# Fitting a helical minibinder to an SGNH hydrolase

A surface rich in carboxylates poses a chemical problem: a partner must make up for the water it strips from charged groups while also fitting the nonpolar patches between them. The target here, an SGNH hydrolase-type esterase domain-containing protein from Actinomycetes, presented such a surface across several loops and helices. A 71-residue minibinder met it with its first and third helices.

All structures were computed, and each effect came from comparing modelled interfaces rather than from measurement.

Target sequence: MSAPRRIVFIGDSITDAGRDRGDAASLGDGYVSLLADELVAGGATVRNLGIAGNRVADLEARWGAELMPTAPELLTVYVGVNEMLRRHDSDDPTDTADYEAAYRRILDAVVAAHSPRLILMEPFFLPLDDEQQGWLIDLEEKRRVVVRLAEEYDAALVPLAALFAAAAEGRDAAELAPDGVHPTPEGSRLIAQAWRDAAGISDSR

Starting binder: MFEFFYDLFYDFRRNPGGFSEETLEALEEERDRLSDLVDDPDLPPDERAYYQEMVGLLNRLIRLYERYKRR

Co-folded model of the target and the binder:
Amino acid sequence: MSAPRRIVFIGDSITDAGRDRGDAASLGDGYVSLLADELVAGGATVRNLGIAGNRVADLEARWGAELMPTAPELLTVYVGVNEMLRRHDSDDPTDTADYEAAYRRILDAVVAAHSPRLILMEPFFLPLDDEQQGWLIDLEEKRRVVVRLAEEYDAALVPLAALFAAAAEGRDAAELAPDGVHPTPEGSRLIAQAWRDAAGISDSR
Amino acid sequence: MFEFFYDLFYDFRRNPGGFSEETLEALEEERDRLSDLVDDPDLPPDERAYYQEMVGLLNRLIRLYERYKRR
């Protein structure tokens, strides 16, 4: 079987990365754009469907109109940090059971329609002070949902939480993500490499 | 633009004492302006999520500054 021909990324601002949403070919300037040349050289088309601020419920609301028509052969889903952030910065929580239920519905739908290979990204957060350390309690609940769903749906997991925590040790976390969430160019390179490892698309031979 | 605000986070983390009350007031004014946009019932859902993320980002920066000043 040849490599996947239709590769789609969907998620929030980390995936959006400033793409022009009026241009279907726009990839932004984040981890998706870092992967694009090698994926296209391998014969794939690449679509970026990230939208800043999205939570899983927002993905669900646009799943039929925006995701399903792309008929993905390889689909990456990266969502969950905004659920935690809105709880703490806007008093707009998402119960973890609701996050999991919505995530299951969108995965069930795309599996039934297109049976893509799935890649699921852990959300990560690098706290900036002691108060923000407490925010990790909610995010860890969502991260565990992603891990469990990756096992259940036979998806590749991209373990960003531990990866970013380890990469930030002994250095200023702002070098990776100034607000603890949105990556610098170095942070984006870390995400891209973690994706390559999970996808097994890079030719290491 | 999000990148301007990411730069403010970076600068704050390296030198919080360099932030002026004038900067704080400007951030609060922008947060309030964006909050009014988010409250518009005719705003398309993807634009609402975008502006809500900006409001959240500004709230986080403002609260970091306020916690620093209380020390």

Each variant was made from, and compared with, the parent sequence, meaning the best design up to that point.

## 1. R to K at position 67

The binder's R67, in the third helix, formed salt bridges with target D129 and E131 and lay against E131. With lysine introduced, binding was predicted to improve, and this variant became the parent sequence. K67 kept the salt bridges, while binder R63 left target H88 and D89 to pair with E131. The smaller cation may have made room for its neighbor.

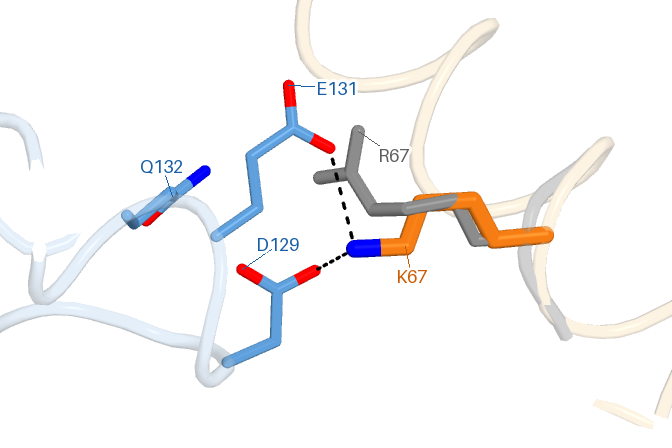
R to K at position 67 beside target D129, E131 and Q132, with the old side chain gray, the new one orange and target residues blue. Dashes in these pictures mark polar contacts in a single prediction; some don't hold up in repeat predictions, and the text doesn't count them.

## 2. G to N at position 56

Binder G56, in the third helix, only grazed target R86, D89 and S90. With asparagine in place, the modelled binder plausibly bound far worse. N56 gained no firm contact, and binder E53 lost its hydrogen bond to target S13. A side chain here probably nudged the helix out of position.

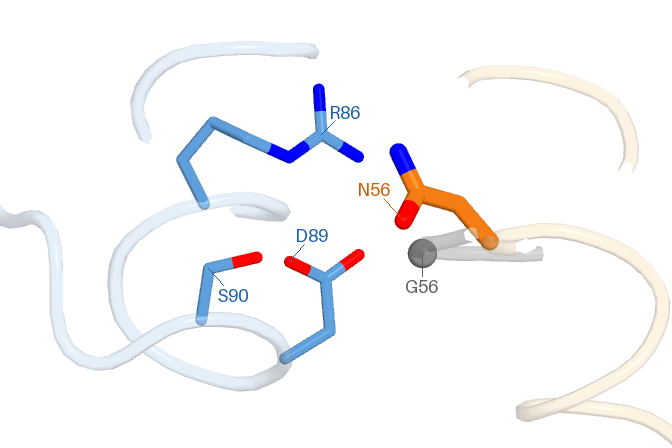
G to N at position 56, with target R86, D89 and S90.

## 3. E to K at position 3

Binder E3, in the first helix, had no lasting contact with the target. The predicted affinity with lysine roughly equalled that of the parent sequence, which was retained. K3 found no partner either, and new salt bridges from binder R14 to target D172 and E175 brought no evident benefit.

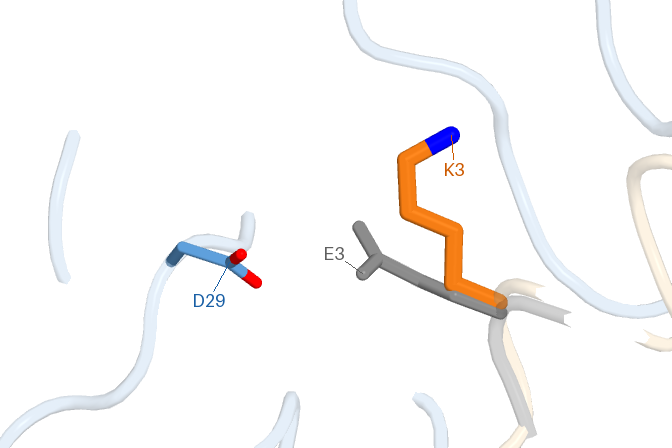
E to K at position 3, with target D29.

## 4. F to L at position 9, R to H at position 60

Binder F9 rested on target L128, P178 and D179. Binder R60 lay against target L85 and W135 and paired with D89 and D179, despite the nearby positive R86. The resulting variant was predicted to be a far looser binder. No reliable bound arrangement emerged, so the cost could not be divided between the lost aromatic ring and the lost charge.

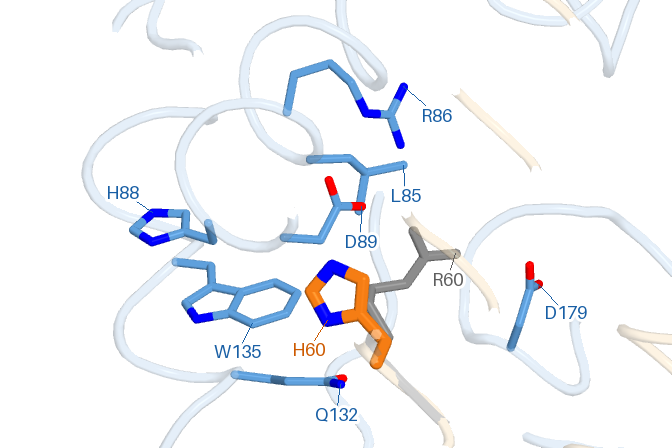
R to H at position 60, overlaid on the parent's pose, with target L85, R86, H88, D89, Q132, W135 and D179.

## 5. A to S at position 49, L to M at position 57

In the third helix, A49 sat against target G53, and L57 brushed target D89 and D179. The computed verdict was a gain, and both changes were carried forward. S49 hydrogen-bonded to target N54 and the backbone of A52, G53 and N54, while M57 remained in light contact. A small hydroxyl plausibly suited this exposed loop backbone, although serine was not tested alone.

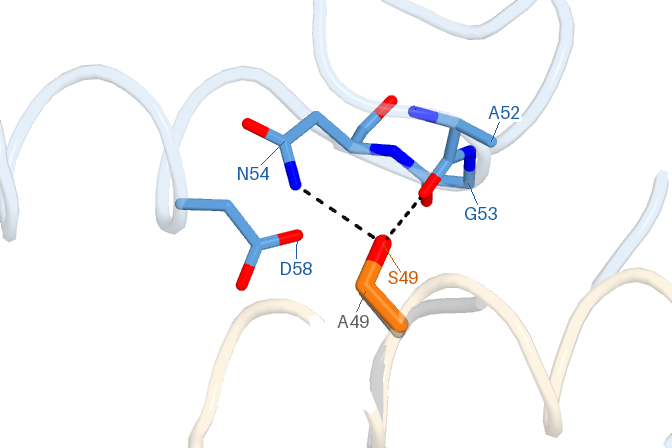
A to S at position 49, with target A52, G53, N54 and D58.

## 6. E to N at position 3, R to K at position 13

Binder E3 now lay near the like-charged target D29, and binder R13 touched target L128 and paired with D172. With both changes, predicted binding stayed about the same, and neither was kept. N3 had no stable partner, while K13 preserved the salt bridge but left L128. Small gains and losses may have cancelled.

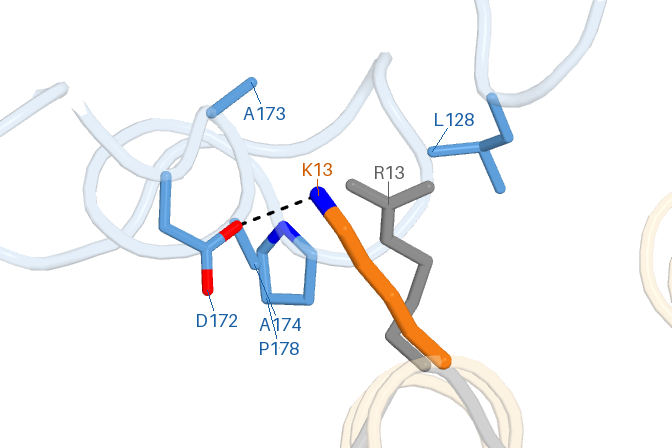
R to K at position 13, with target L128, D172, A173, A174 and P178.

## 7. Y to I at position 10

Binder Y10, in the first helix, leaned on target A174. With isoleucine there, the model suggested much the same binding, so the parent sequence stood. I10 touched target P178 instead, apparently trading one modest nonpolar contact for another.

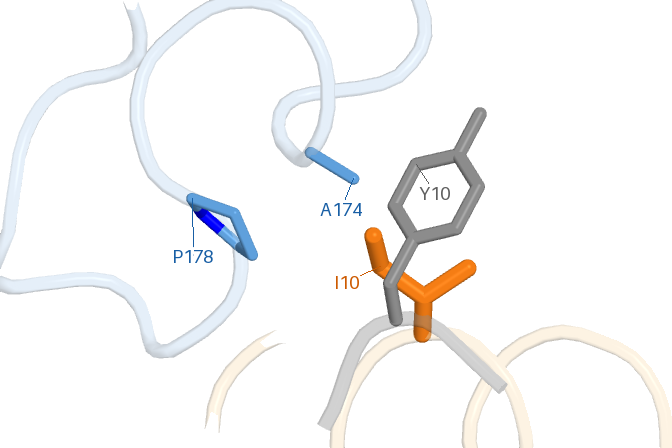
Y to I at position 10, with target A174 and P178.

## 8. F to Y at position 9, R to Y at position 60

Binder F9 covered target L128, P178 and D179, while R60 joined target D89 and D179 beside L85 and W135. The affinity computed for the two tyrosines trailed far behind that of the parent sequence. The model could not place this binder with confidence. Burying a hydroxyl at 9, removing the charge at 60, or both might have been responsible.

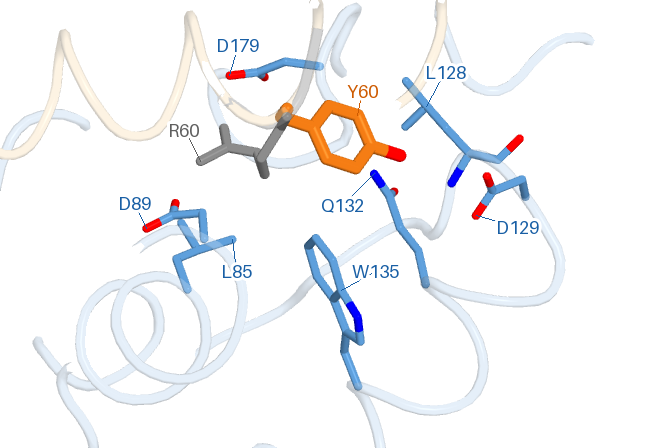
R to Y at position 60, overlaid on the parent's pose, with target L85, D89, L128, D129, Q132, W135 and D179.

## 9. E to R at position 53, R to W at position 63

Binder E53 hydrogen-bonded to target S13, H182 and the backbone of G53, and binder R63 paired with target E131. This variant was expected to bind far more loosely, and its placement was uncertain. Arginine, a long hydrogen-bond donor, would be a poor substitute for a carboxylate acceptor, but tryptophan also removed a charge, and neither change was isolated.

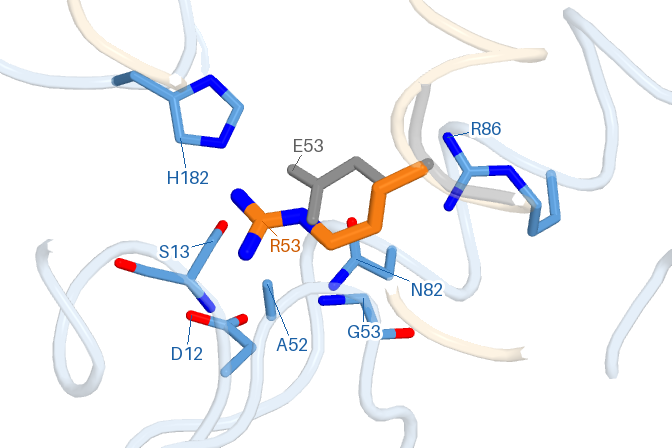
E to R at position 53, overlaid on the parent's pose, with target D12, S13, A52, G53, N82, R86 and H182.

## 10. Y to T at position 6, Y to E at position 50

Binder Y6 lay against target P178 and H182, whereas Y50 scarcely reached target A52. The prediction was a gain, and the pair entered the parent sequence. T6 kept the same partners with less bulk. E50 formed a salt bridge with target R21 and settled against A52, backbone hydrogen-bonded to backbone. Binder M1 also gained contact with target D16 and G18. Shedding the rings may have allowed a closer fit, with the new charge pair helping, but the credit was shared.

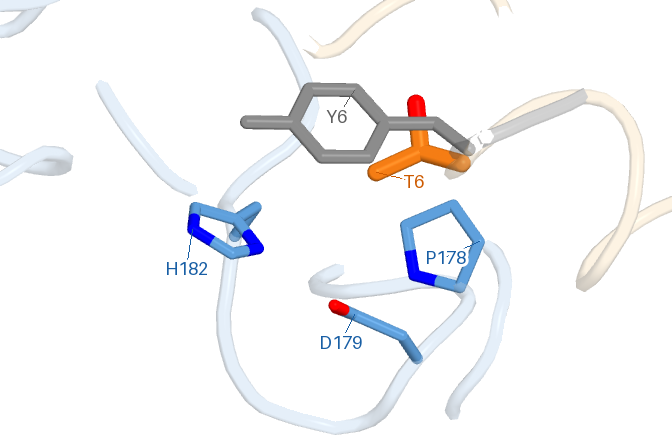
Y to T at position 6, with target P178, D179 and H182.

## 11. R to E at position 60

Binder R60 still paired with target D89 and D179 and rested on L85 and W135. When glutamate alone was introduced, predicted binding weakened. E60 touched target W135 and hydrogen-bonded to Q132, but the salt bridges disappeared. The neighboring acids evidently mattered more than any relief from repulsion by target R86.

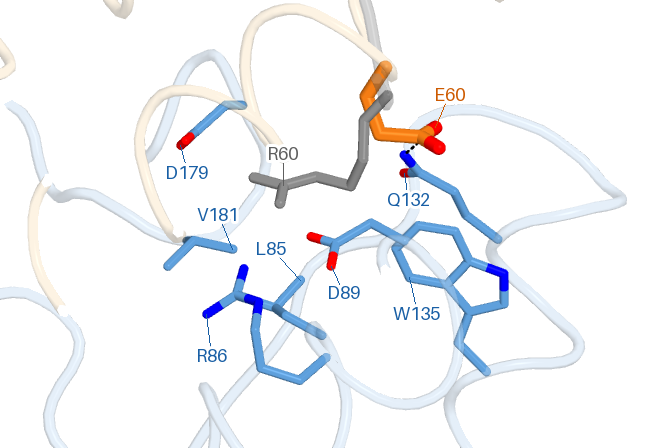
R to E at position 60, with target L85, R86, D89, Q132, W135, D179 and V181.

## 12. F to L at position 2, R to L at position 13

Binder F2 contacted target S13, A52 and H182. Binder R13 touched target L128 and A174, paired with D172 and hydrogen-bonded to the P178 backbone. With both leucines, binding was modelled as about the same, and the parent sequence was kept. L2 only skimmed the former partners, and L13 retained just L128. The contacts did not explain why so much loss was tolerated.

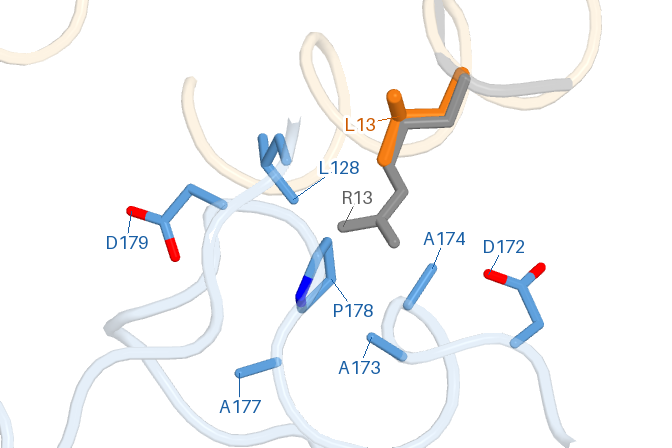
R to L at position 13, with target L128, D172, A173, A174, A177, P178 and D179.

## 13. L to N at position 64

Binder L64, in the third helix, rested on target L128. The predicted affinity with asparagine about matched that of the parent sequence, which stayed. N64 hardly reached target D129, and binder F9 lost contact with target L128 and P178. A new hydrogen bond from binder R13 to the backbone of L128 may have compensated.

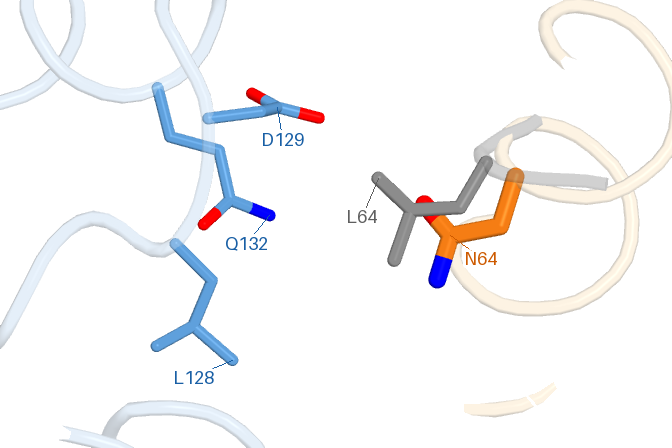
L to N at position 64, with target L128, D129 and Q132.

## 14. D to E at position 46

Binder D46, in the third helix, paired with target R21 and touched I51. The glutamate variant was predicted to bind about as tightly and was not adopted. E46 kept these contacts while approaching the like-charged target E66, suggesting that either acid could serve.

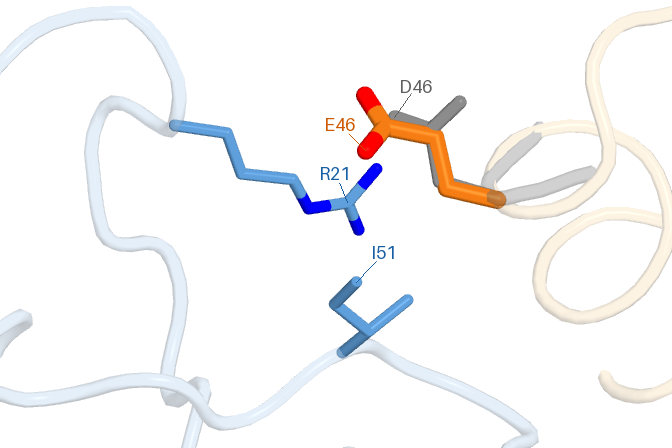
D to E at position 46, with target R21 and I51.

## 15. S to Y at position 49, R to H at position 60

Binder S49 hydrogen-bonded to target N54 and the A52 backbone, while R60 bridged target D89 and D179. The computed result was a large loss. Y49 lay against target I51 and hydrogen-bonded to D58, H60 only brushed target Q132 and W135, and binder D46 parted from target R21. Both ends of the helix's contact surface seemed disturbed, so neither change could be singled out.

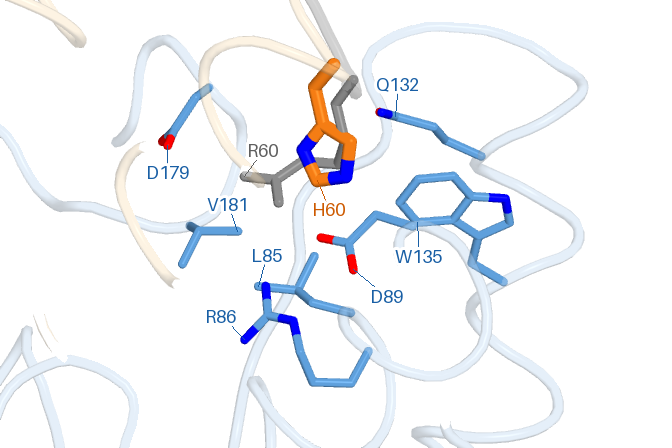
R to H at position 60, with target L85, R86, D89, Q132, W135, D179 and V181.

## 16. M to R at position 1, S to Q at position 49

The binder's terminal M1 lay on target D16, G18 and A52, and S49 was bonded to the target's A52–N54 loop. With both changes, binding was expected to weaken. R1 hydrogen-bonded to the backbone of target R19 but neared the positive R21. Q49 reached to target D58, and binder E50 lost its hold on target A52. Repulsion, an overlong side chain at 49, or both could account for this.

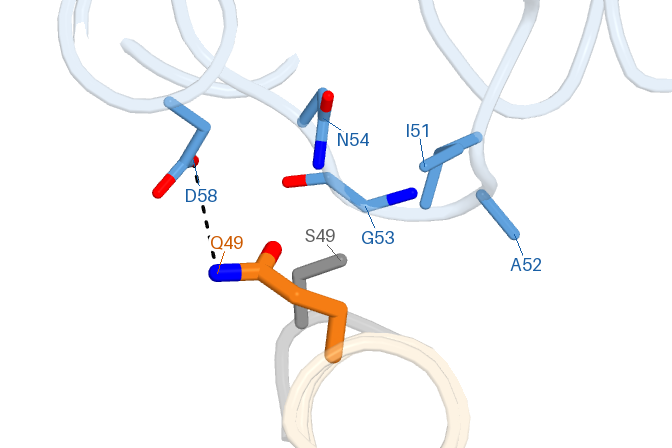
S to Q at position 49, with target I51, A52, G53, N54 and D58.

## 17. R to D at position 13, R to Y at position 60

Binder R13 paired with target D172, and R60 with target D89 and D179. With both replaced, the modelled binder plausibly bound worse. D13 placed a negative charge near target D172. Y60 touched target Q132 and W135 and hydrogen-bonded to D129 and E131, but these contacts apparently did not offset the loss of both cations.

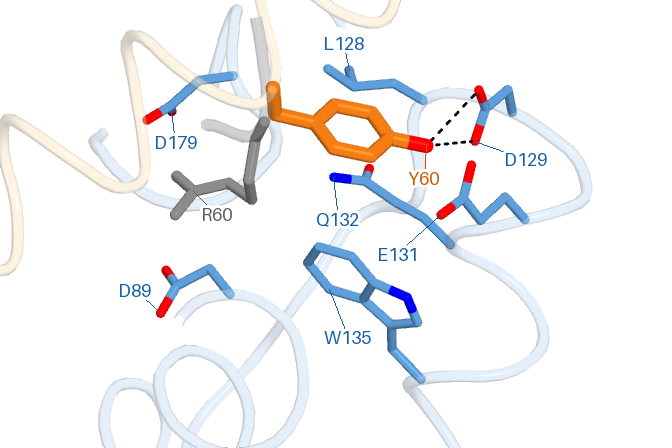
R to Y at position 60, with target D89, L128, D129, E131, Q132, W135 and D179.

## 18. F to E at position 2, G to L at position 56

Binder F2 sat against target S13, A52 and H182, and G56 lay just within reach of target R86, D89 and S90. The pair's predicted affinity fell far below that of the parent sequence. E2 made only glancing contacts, L56 pressed on target R86, and binder T6 lost target H182. Crowding at 56 would agree with variant 2, although the new charge may also have contributed.

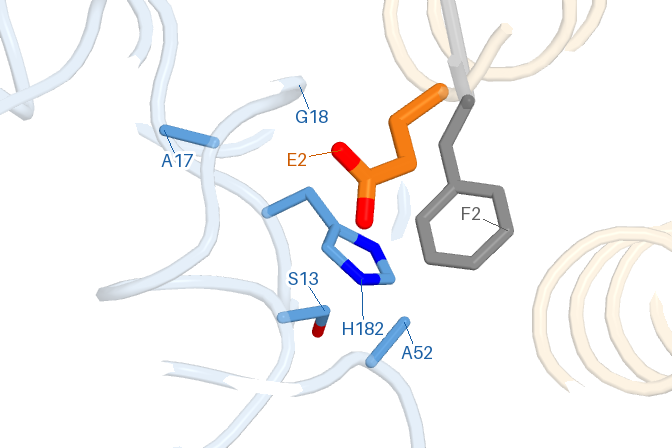
F to E at position 2, with target S13, A17, G18, A52 and H182.

## The resulting design

Variant 10 was the best overall, with a confidently modelled interface and far better predicted binding than the starting binder. It carried Y to T at position 6, A to S at 49, Y to E at 50, L to M at 57 and R to K at 67.

Final binder: MFEFFTDLFYDFRRNPGGFSEETLEALEEERDRLSDLVDDPDLPPDERSEYQEMVGMLNRLIRLYEKYKRR

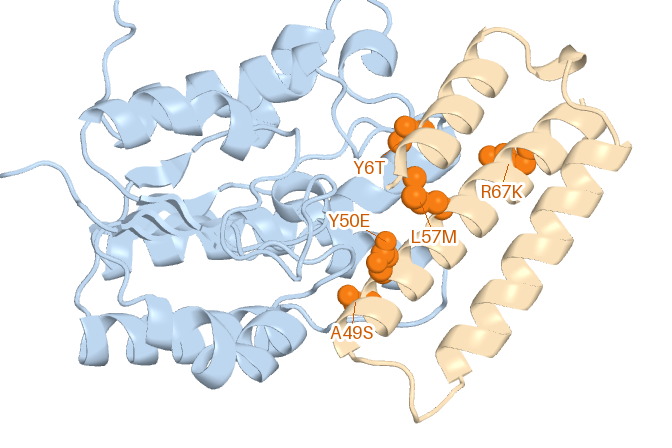
The whole final complex, with the target pale blue, the binder pale orange and side chains differing from the start as orange spheres.

## What the target wants from a binder

The predictions favored a third helix whose charges complemented the target's. Acids at binder positions 46 and 50 faced target R21, while arginine at 60 met target D89 and D179, and R63 and K67 served the D129–E131 patch. Between these ends, the preferred design had a small hydroxyl at 49 for the target's A52–N54 loop, glutamate at 53 for target S13 and H182, methionine at 57 and glycine at 56. On the first helix, it kept phenylalanine at 9 over target L128 and P178, with compact threonine at 6.

The evidence was clearest at binder positions 56, 60 and 67, where single changes altered the outcome; the other preferences rested on contacts and paired changes. Positions 3, 10 and 64 tolerated the substitutions tried, and 2 and 13 accepted leucine. The predictions argued against a side chain at 56 and against giving up arginine at 60, and, less certainly, against bulk at 49 or replacing F9 or E53.